Engineer: The target is a ribonuclease PIN domain-containing protein from Methanosarcinales: MKYYIADSAVFIMDGFKNINYSSFITVASVTEELKSDEAVMRYDIARENGIIVEVPEPDKRNSVIETARYTRDLNELSKADIDILAKALEYRDKENITLLTDDYAVQNVAELLKINIEPVAQKKIKDKLVWEKECIGCKKRFECGDTCPICGSKLKRKSKRKV

The starting binder is an antibody Fv: VH: QVQLVQSGAEVKKPGASVKVSCKGSGYTSTTFIMHWVRQAPGQRLEWIGEIFSLLRATKYNQKFKGRVTLTVDISASTAYMELSSLRSEDTAVYYCAREVYDGDKATSTEIWGQGTLVTVSS VL: DVVMTQSPLSLPVTPGEPASISCRSSQSLVDSNGNTELNWYLQKPGQSPQLLIYGVSNRDSGVPDRFSGSGSGTDFTLKISRVEAEDVGVYYCMQLIKKSSTFGQGTKVEIK

Computed backbone of the complex, before any changes:
């Protein structure tokens, strides 16, 4: 069984459809990051629909803190970030888990702890992705470059299915 | 109360090796970064290196490259510093130090071992 | 390696008066995240060093508020607003940003 460990972005972003909340785990401290009534409501609905909410073990929190100190990312992590990483570490060797996060500091720490990660907006896409560029002016997509060959506007990085 | 207790003073001859232990007592965690620092008589503090217990990843002061080895025994909550090819200049007090995180206050406290005198003389 | 230079190296003080210690690094201590890892330690006579200030200006747990740190880039200062007899010892600055940590030479604070 595959489980997802979710940070606050799952409740903030409108990017999840047909979600089976019973395969999701989050931490109690995430509520401190929910600022809008909409995010709080989504959290409450998730709770009613079977999302697992836990508190991490102190030893696992310590391991995350020391790893973040080692990577020099500790100042970039919130309490919820530390708790999400600690919870993912608890499950790493026990279950097939993936940590859903867009935060680069969380990703850096997760990498050293050998925790699998996916971007929040792309949790249902499991293929390896090749970065794709999109023109901010005309919205056409290209594989590389910094300047749109059609309209001359800048290209921004976007993701797509990997070769 | 968490403490770092180091092994006792040692007297060595030039060319020998020394291995200093640093054991956590009281409440101890298996994940830590242990720093090693020395102080020769009348001299400034000098950083030797560090070890991250989880990955056993080490960083060394280049001055000691090839002569110092940092290790950990996680089950014993003990870190070790071994210095080889000893010279009279290695006579110093050797310290271990680490941070202890208080999760209730979201703060940390730095603790130091009592120091280990290593004397190198012929 | 980053060289840390302290001034003065010897600081006789009168109890109740302020004291100030300077630390200068040979390179900027600002990391890629904008953080500065500069610490201050006190080694009292016959004791192990103890951390006073971390990250330029943050007091470690239990450190009296008469100690304060400031500075940026390459220039840093430790201030003692009212020196007490228990404040004697050698003060060290230390950088932790680069591949290896380095200490300043120390500033010996003693009562006149």
């Amino acid at each position: 069984m595959k489980y997802y460990i979710a940070d606050s972005a799952v409740f903030i972003m409108d990017g999840f459809k047909n979600i089976n909340y019973s395969s999701f785990i989050t931490v109690a401290s995430v509520t401190e990051e929910l600022k809008s009534d909409e995010a709080v409501m989504r959290y409450d609905i998730a709770r009613e629909n079977g999302i697992i909410v836990e508190v991490p073990e102190p030893d696992k929190r310590n391991s995350v803190i020391e790893t973040a100190r080692y990577t020099r990312d500790l100042n970039e992590l919130s309490k919820a970030d530390i708790d999400i990483l600690a919870k993912a570490l608890e499950y790493r060797d026990k279950e097939n888990i993936t940590l859903l996060t867009d935060d680069y500091a969380v990703q850096n720490v997760a990498e050293l702890l050998k925790i699998n990660i996916e971007p929040v907006a792309q949790k249902k896409i499991k293929d390896k992705l090749v970065w794709e560029k999109e023109c901010i002016g005309c919205k056409k997509r290209f594989e590389c470059g910094d300047t749109c060959p059609i309209c001359g506007s800048k290209l921004k990085r976007k993701s797509k299915r990997k070769v | 109360q968490v403490q770092l207790v180091q092994s006792g003073a040692e007297v060595k001859k030039p060319g020998a090796s020394v291995k200093v232990s640093c054991k956590g007592s009281g409440y101890t965690s298996t994940t830590f970064i242990m720093h090693w620092v020395r102080q020769a008589p009348g001299q400034r503090l000098e950083w030797i290196g560090e070890i991250f217990s989880l990955l056993r990843a080490t960083k060394y002061n280049q001055k000691f490259k090839g002569r110092v080895t940092l290790t950990v025994d996680i089950s014993a909550s003990t870190a070790y510093m071994e210095l080889s090819s000893l010279r009279s200049e290695d006579t110093a007090v050797y310290y271990c130090a680490r941070e202890v995180y208080d999760g209730d206050k979201a703060t940390s406290t730095e603790i130091w071992g009592q120091g280990t005198l290593v004397t190198v003389s012929s | 390696d980053v060289v840390m230079t302290q001034s003065p190296l010897s600081l006789p003080v009168t109890p109740g008066e302020p004291a100030s210690i300077s630390c200068r690094s040979s390179q900027s201590l600002v990391d890629s995240n904008g953080n500065t890892e500069l610490n201050w330690y006190l080694q009292k006579p016959g004791q192990s060093p103890q951390l006073l200030i971390y990250g330029v200006s943050n007091r470690d747990s239990g450190v009296p508020d008469r100690f304060s740190g400031s500075g940026s880039g390459t220039d840093f200062t430790l201030k003692i607003s009212r020196v007490e007899a228990e404040d004697v010892g050698v003060y060290y600055c230390m950088q932790l940003i680069k591949k290896s940590s380095t200490f300043g030479q120390g500033t010996k604070v003693e009562i006149k």

Where do they meet?

Analyst: On a largely helical patch. Numbering each chain sequentially, VH Ile33, Phe52 and Ala57 gather around target Tyr70, while VH Ser29 and Thr31 hydrogen-bond to target Asn62. VH Glu99 pairs with target Arg69, VH Tyr101 lies against target Ile65, and VL reaches target Arg72 and Asn75. All structures here are computed, so every effect on binding is a prediction, not a measurement.

Engineer: Each step is compared with the reference, the best design so far. Does VH serine 108 to glutamate compromise recognition of the target?

Analyst: No, predicted recognition is unaffected. This CDR-H3 serine only grazes target Arg69, whereas glutamate forms a salt bridge with it. That arginine already pairs with VH Glu99, so a second acid may add little. Serine stays.

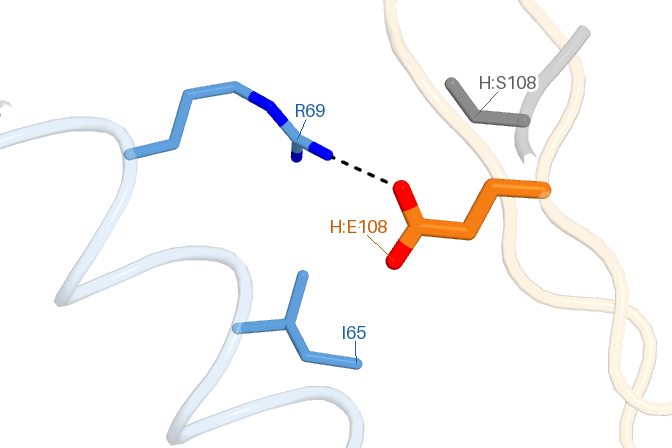
VH serine 108 (gray) to glutamate (orange), with target Ile65 and Arg69 in blue. The close-ups each come from a single predicted structure, whose polar contacts are dashed; the text counts only contacts that most of the models share.

Engineer: With VH phenylalanine 32 to aspartate, does the binder still hold onto the target as well?

Analyst: No, it is predicted to hold on less well. The CDR-H1 phenylalanine brushes target Glu66, and the variant cannot be placed reliably. Aspartate might repel that glutamate, or the ring might support its own loop. The reference stands.

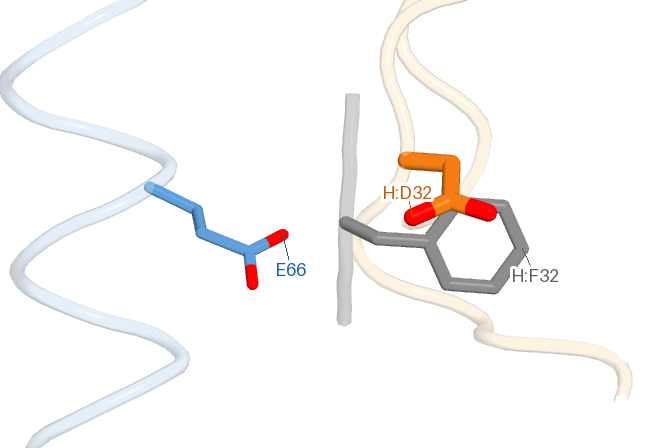
VH phenylalanine 32 to aspartate, beside target Glu66.

Engineer: Is binding enhanced by VL isoleucine 97 to threonine?

Analyst: No, modelled binding is essentially unaltered. In CDR-L3, a marginal contact with target Arg72 becomes a hydrogen bond from the binder's backbone. Such a bond need not depend on threonine's hydroxyl, and isoleucine remains.

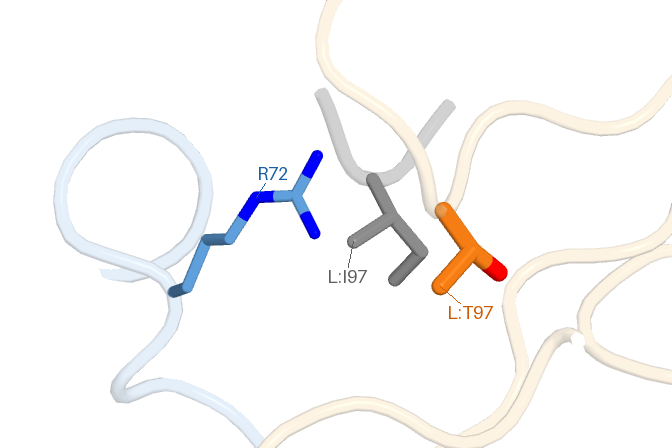
VL isoleucine 97 to threonine, near target Arg72.

Engineer: What does VH serine 29 to glutamine do to complex formation?

Analyst: It is predicted to leave complex formation unaffected. Both residues hydrogen-bond from CDR-H1 to target Asn62. The longer glutamine also rests against that asparagine, to no evident benefit, and is not carried forward.

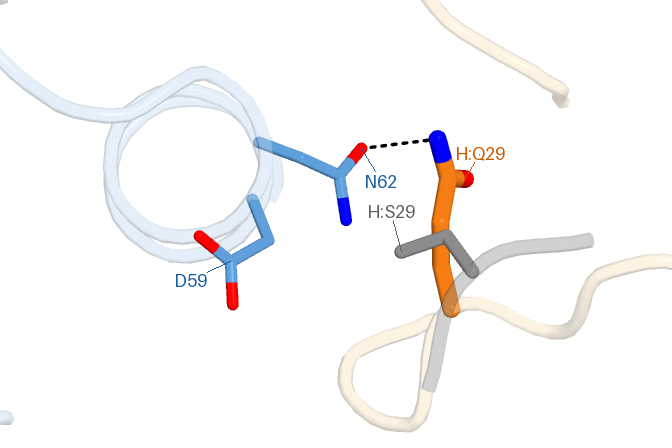
VH serine 29 to glutamine, with target Asp59 and Asn62.

Engineer: Does the VH phenylalanine 52 to leucine variant lose affinity?

Analyst: Yes, affinity is predicted to fall. From CDR-H2, the ring covers target Glu66, Thr67 and Tyr70. The variant has no dependable docking arrangement, but a smaller, branched side chain plausibly fits this stretch of helix less well. Phenylalanine stays.

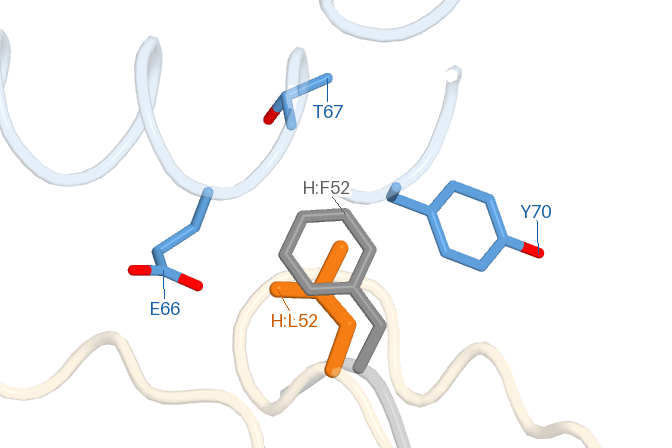
VH phenylalanine 52 to leucine, overlaid on the reference pose, with target Glu66, Thr67 and Tyr70.

Engineer: Would you expect VH isoleucine 33 to tyrosine to destabilise the complex?

Analyst: Yes, the complex is expected to be destabilised. This CDR-H1 isoleucine nestles against target Arg69 and Tyr70. Tyrosine may be too bulky there, though the variant's placement is too uncertain to tell. Isoleucine is retained.

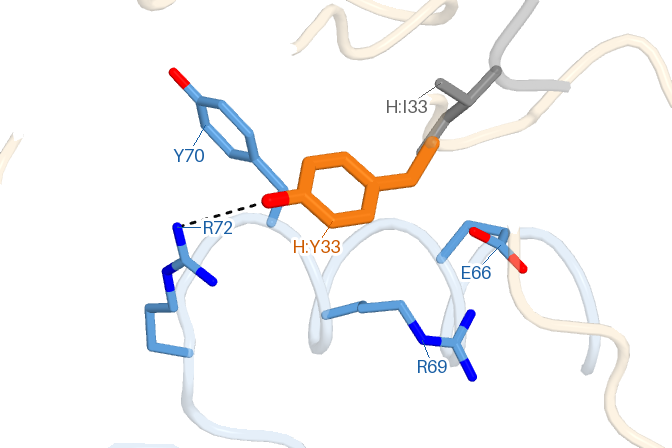
VH isoleucine 33 to tyrosine, with target Glu66, Arg69, Tyr70 and Arg72.

Engineer: Does VH glycine 103 to valine compromise recognition?

Analyst: No, predicted recognition improves. Neither residue makes a consistent target contact at this step, so contacts do not explain the gain. Valine allows fewer backbone conformations than glycine and may steady CDR-H3. This variant becomes the reference.

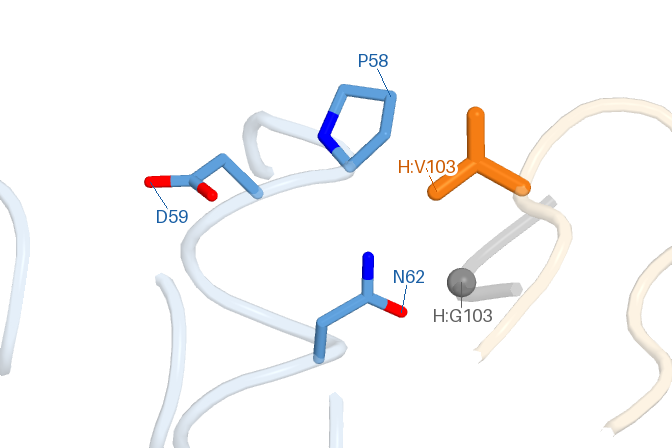
VH glycine 103 to valine, with the earlier binder overlaid on the new pose, near target Pro58, Asp59 and Asn62.

Engineer: Does the VH isoleucine 33 to valine variant hold on as well as before?

Analyst: No, it is predicted to hold on far less well. Valine is one carbon shorter and may fail to fill the space against target Arg69 and Tyr70, although no trustworthy pose confirms this. The reference keeps isoleucine.

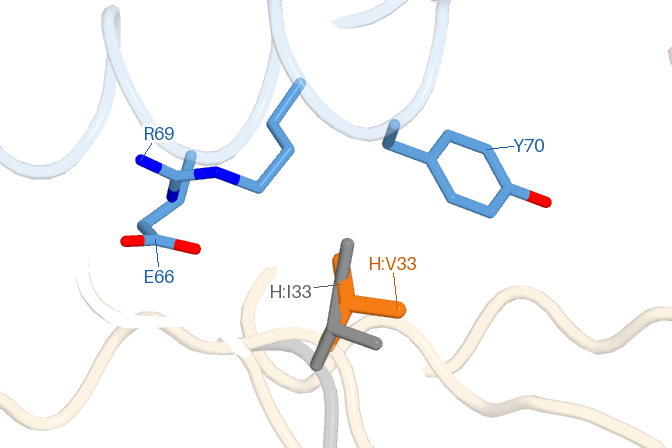
VH isoleucine 33 to valine, beside target Glu66, Arg69 and Tyr70.

Engineer: Is binding enhanced by VL asparagine 33 to tyrosine?

Analyst: No, computed binding is about the same. This CDR-L1 asparagine hydrogen-bonds to the backbone of target Arg72. Tyrosine instead bonds to target Asp73 and lies against it, Glu76 and Tyr104. Elsewhere, VL Asn35 gains a hydrogen bond to target Glu76, and VH Lys59 meets target Tyr70. The new contacts may merely offset the lost bond, and asparagine stays.

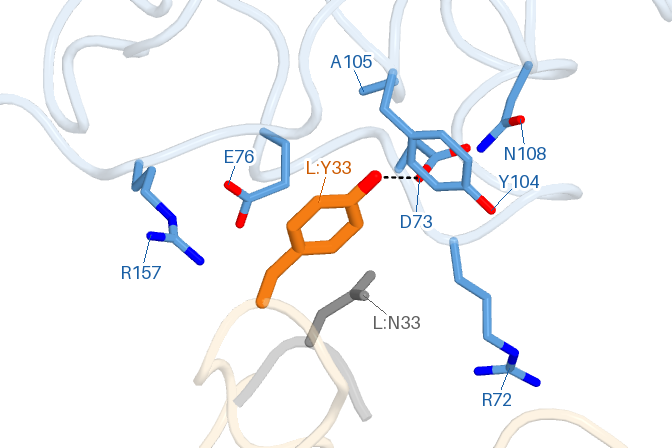
VL asparagine 33 to tyrosine, with target residues including Arg72, Asp73, Glu76 and Tyr104.

Engineer: Predict the effect of VH phenylalanine 52 to methionine on complex formation.

Analyst: Complex formation is predicted to be disfavoured. Both side chains touch target Thr67 and Tyr70, so the partners alone do not explain it. A flat, rigid ring may fit them more closely than a flexible chain. The substitution is dropped.

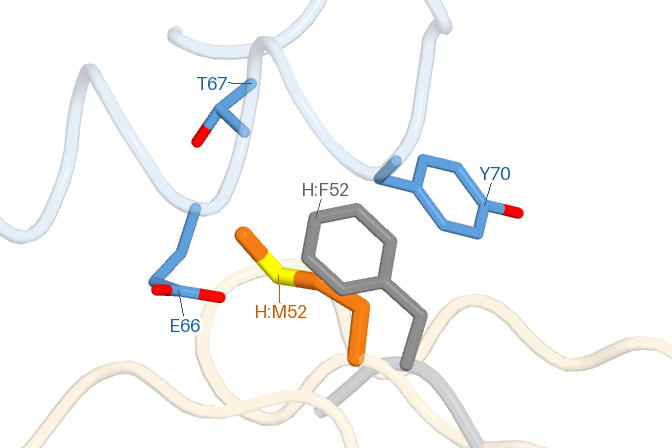
VH phenylalanine 52 to methionine, with target Glu66, Thr67 and Tyr70.

Engineer: Does VH tyrosine 101 to arginine cost affinity?

Analyst: Yes, modelled affinity is lost. Either residue reaches from CDR-H3 to target Ile65, but that nonpolar side chain probably suits an aromatic neighbour better than a charged one. Tyrosine remains.

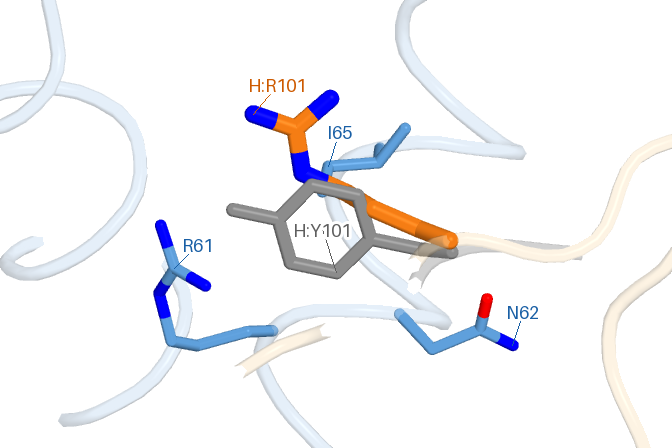
VH tyrosine 101 to arginine, with the earlier binder overlaid on the new pose, near target Arg61, Asn62 and Ile65.

Engineer: Would you expect VH glutamate 99 to alanine to destabilise the complex?

Analyst: No, the complex is expected to be stabilised. This CDR-H3 position gives up its salt bridge to target Arg69 but still touches it. Meanwhile, target Glu66 gains a salt bridge with VH Arg98 and a hydrogen bond with the backbone of VH Ile33. A small, neutral residue may let that target acid settle closer. This is the new reference.

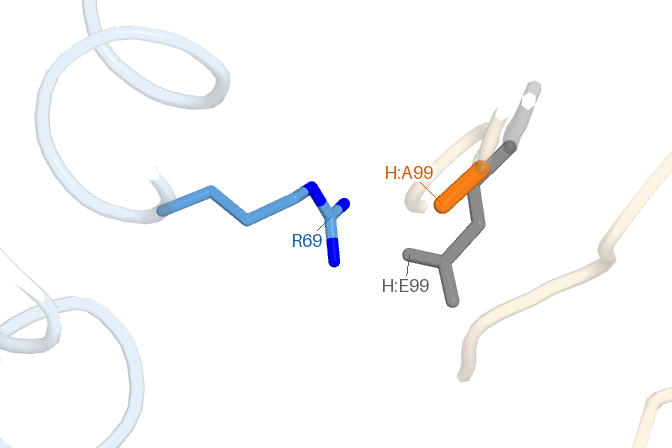
VH glutamate 99 to alanine, with the earlier binder overlaid on the new pose, beside target Arg69.

Engineer: Does VH leucine 55 to phenylalanine compromise recognition?

Analyst: No, recognition is predicted to be unaffected. The CDR-H2 leucine contacts target Tyr70 and Leu112. Phenylalanine keeps only the latter, and the backbone bond from VH Ile33 to target Glu66 disappears. Those losses seem tolerable, but with no advantage, leucine stays.

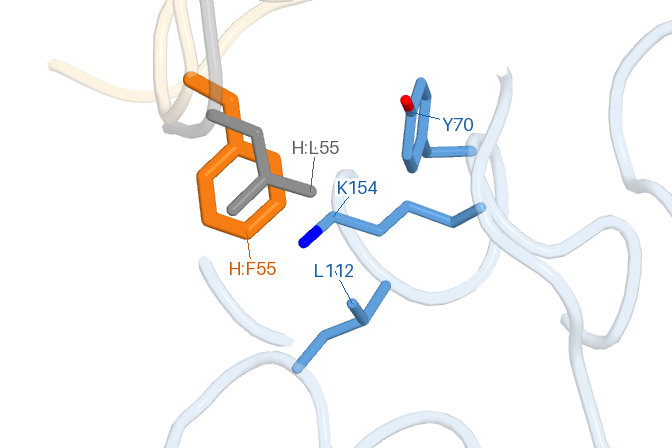
VH leucine 55 to phenylalanine, with target Tyr70, Leu112 and Lys154.

Engineer: On this reference, does the VH isoleucine 33 to valine variant still hold on as well?

Analyst: No, its predicted hold is again far weaker. Isoleucine presses against target Arg69 and Tyr70 and bonds through its backbone to target Glu66. Valine only skims Glu66 and Tyr70, which supports the idea that the extra carbon is needed for a snug fit. Isoleucine is kept.

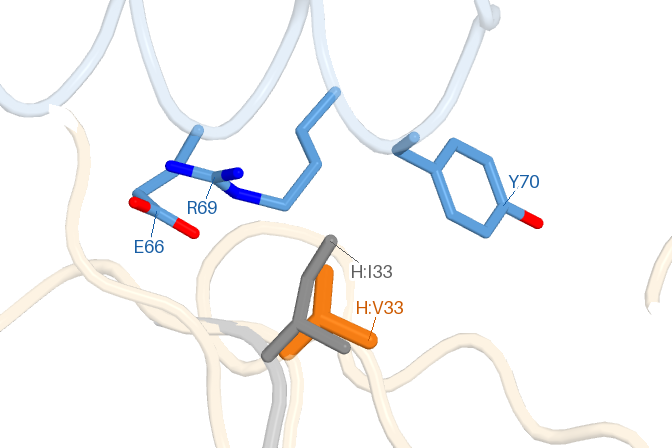
VH isoleucine 33 to valine, with target Glu66, Arg69 and Tyr70.

Engineer: Is binding enhanced by VH serine 108 to glutamate on this reference?

Analyst: Yes, predicted binding is enhanced. As before, a glancing contact with target Arg69 becomes a salt bridge, though here VH Ile33 loses its backbone bond to target Glu66. With VH Glu99 gone, the new acid may no longer compete for the arginine. VH Val103 has also arrived since the first step, so that explanation is not isolated. Glutamate joins the reference.

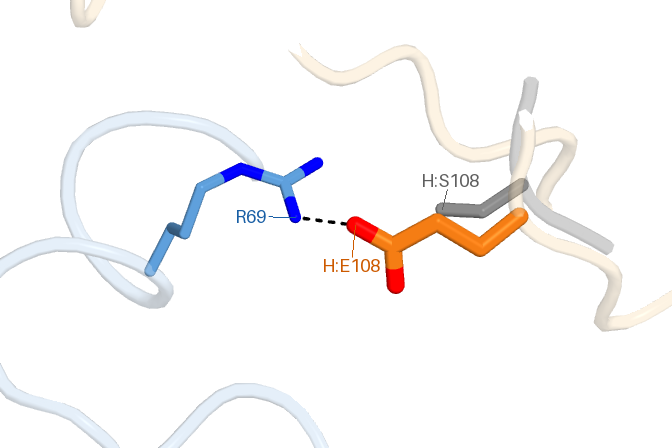
VH serine 108 to glutamate, beside target Arg69.

Engineer: What does VH phenylalanine 52 to leucine do to complex formation on this reference?

Analyst: It is predicted to disfavour it strongly. Leucine still meets target Glu66, Thr67 and Tyr70, but the binder shifts. VH Glu50 gains a salt bridge to target Arg72, and VH Lys59 touches target Tyr70 and bonds to its backbone. However, VH Leu55 leaves that tyrosine, and VH Val103 loses the packing it has by now on target Lys79 and Ile82. The ring seems to position the wider interface, and it stays.

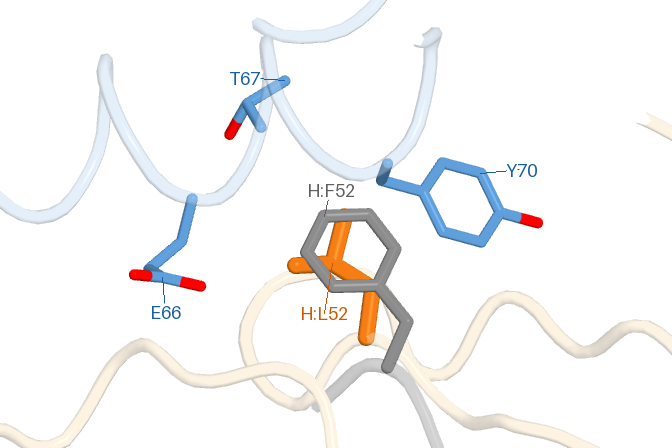
VH phenylalanine 52 to leucine, with target Glu66, Thr67 and Tyr70.

Engineer: Does the VL serine 32 to tryptophan variant lose affinity?

Analyst: No, computed affinity is preserved. The CDR-L1 serine has no lasting target contact, while tryptophan reaches target Arg141 and Lys158. Leaning on flexible side chains outside the main patch may be worth little. The reference is unchanged.

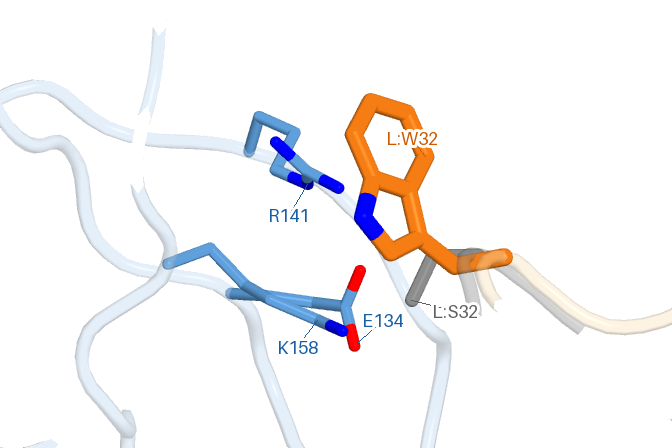
VL serine 32 to tryptophan, with target Glu134, Arg141 and Lys158.

Engineer: Which design ranks best overall?

Analyst: The one combining VH glycine 103 to valine, glutamate 99 to alanine and serine 108 to glutamate. Its predicted binding is far better than the starting design's, and its interface is modelled with confidence: VH: QVQLVQSGAEVKKPGASVKVSCKGSGYTSTTFIMHWVRQAPGQRLEWIGEIFSLLRATKYNQKFKGRVTLTVDISASTAYMELSSLRSEDTAVYYCARAVYDVDKATETEIWGQGTLVTVSS VL: DVVMTQSPLSLPVTPGEPASISCRSSQSLVDSNGNTELNWYLQKPGQSPQLLIYGVSNRDSGVPDRFSGSGSGTDFTLKISRVEAEDVGVYYCMQLIKKSSTFGQGTKVEIK

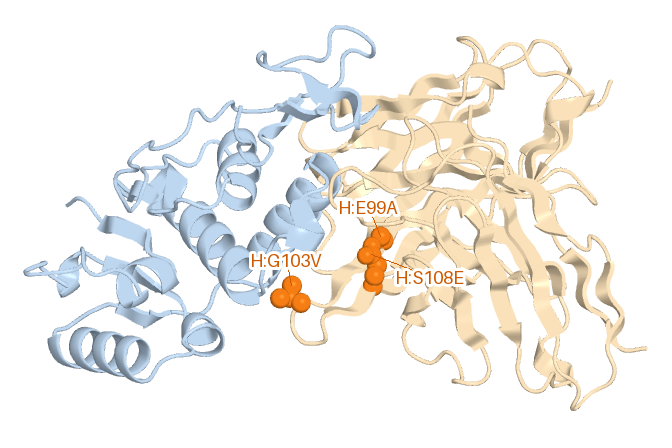
The whole final complex, with the target pale blue, the binder pale orange and the substituted side chains as orange spheres.

Engineer: What does this target want from a binder?

Analyst: The predictions favour a closely fitted hydrophobic core against the target helix from Glu66 to Tyr70, with isoleucine at VH 33 and phenylalanine at VH 52. Beside it, VH 55 accepts leucine or phenylalanine against target Leu112. In CDR-H3, they favour tyrosine at VH 101, against target Ile65 and Leu74, and valine at VH 103, which ends up against target Arg61, Ile65, Lys79 and Ile82.

Charge pairs surround that core in the final model: VH Arg98 with target Glu66, VH Asp104 with target Arg61 and Lys79, and VH Glu108 with target Arg69. That last arginine appears best served by a single acid, with a small, neutral residue at VH 99.

The predictions argue against valine or tyrosine at VH 33, leucine or methionine at VH 52, aspartate at VH 32 and arginine at VH 101. Extra contacts from the VL substitutions bring no clear predicted gain, so fit at the centre seems to matter more than reach at the edges.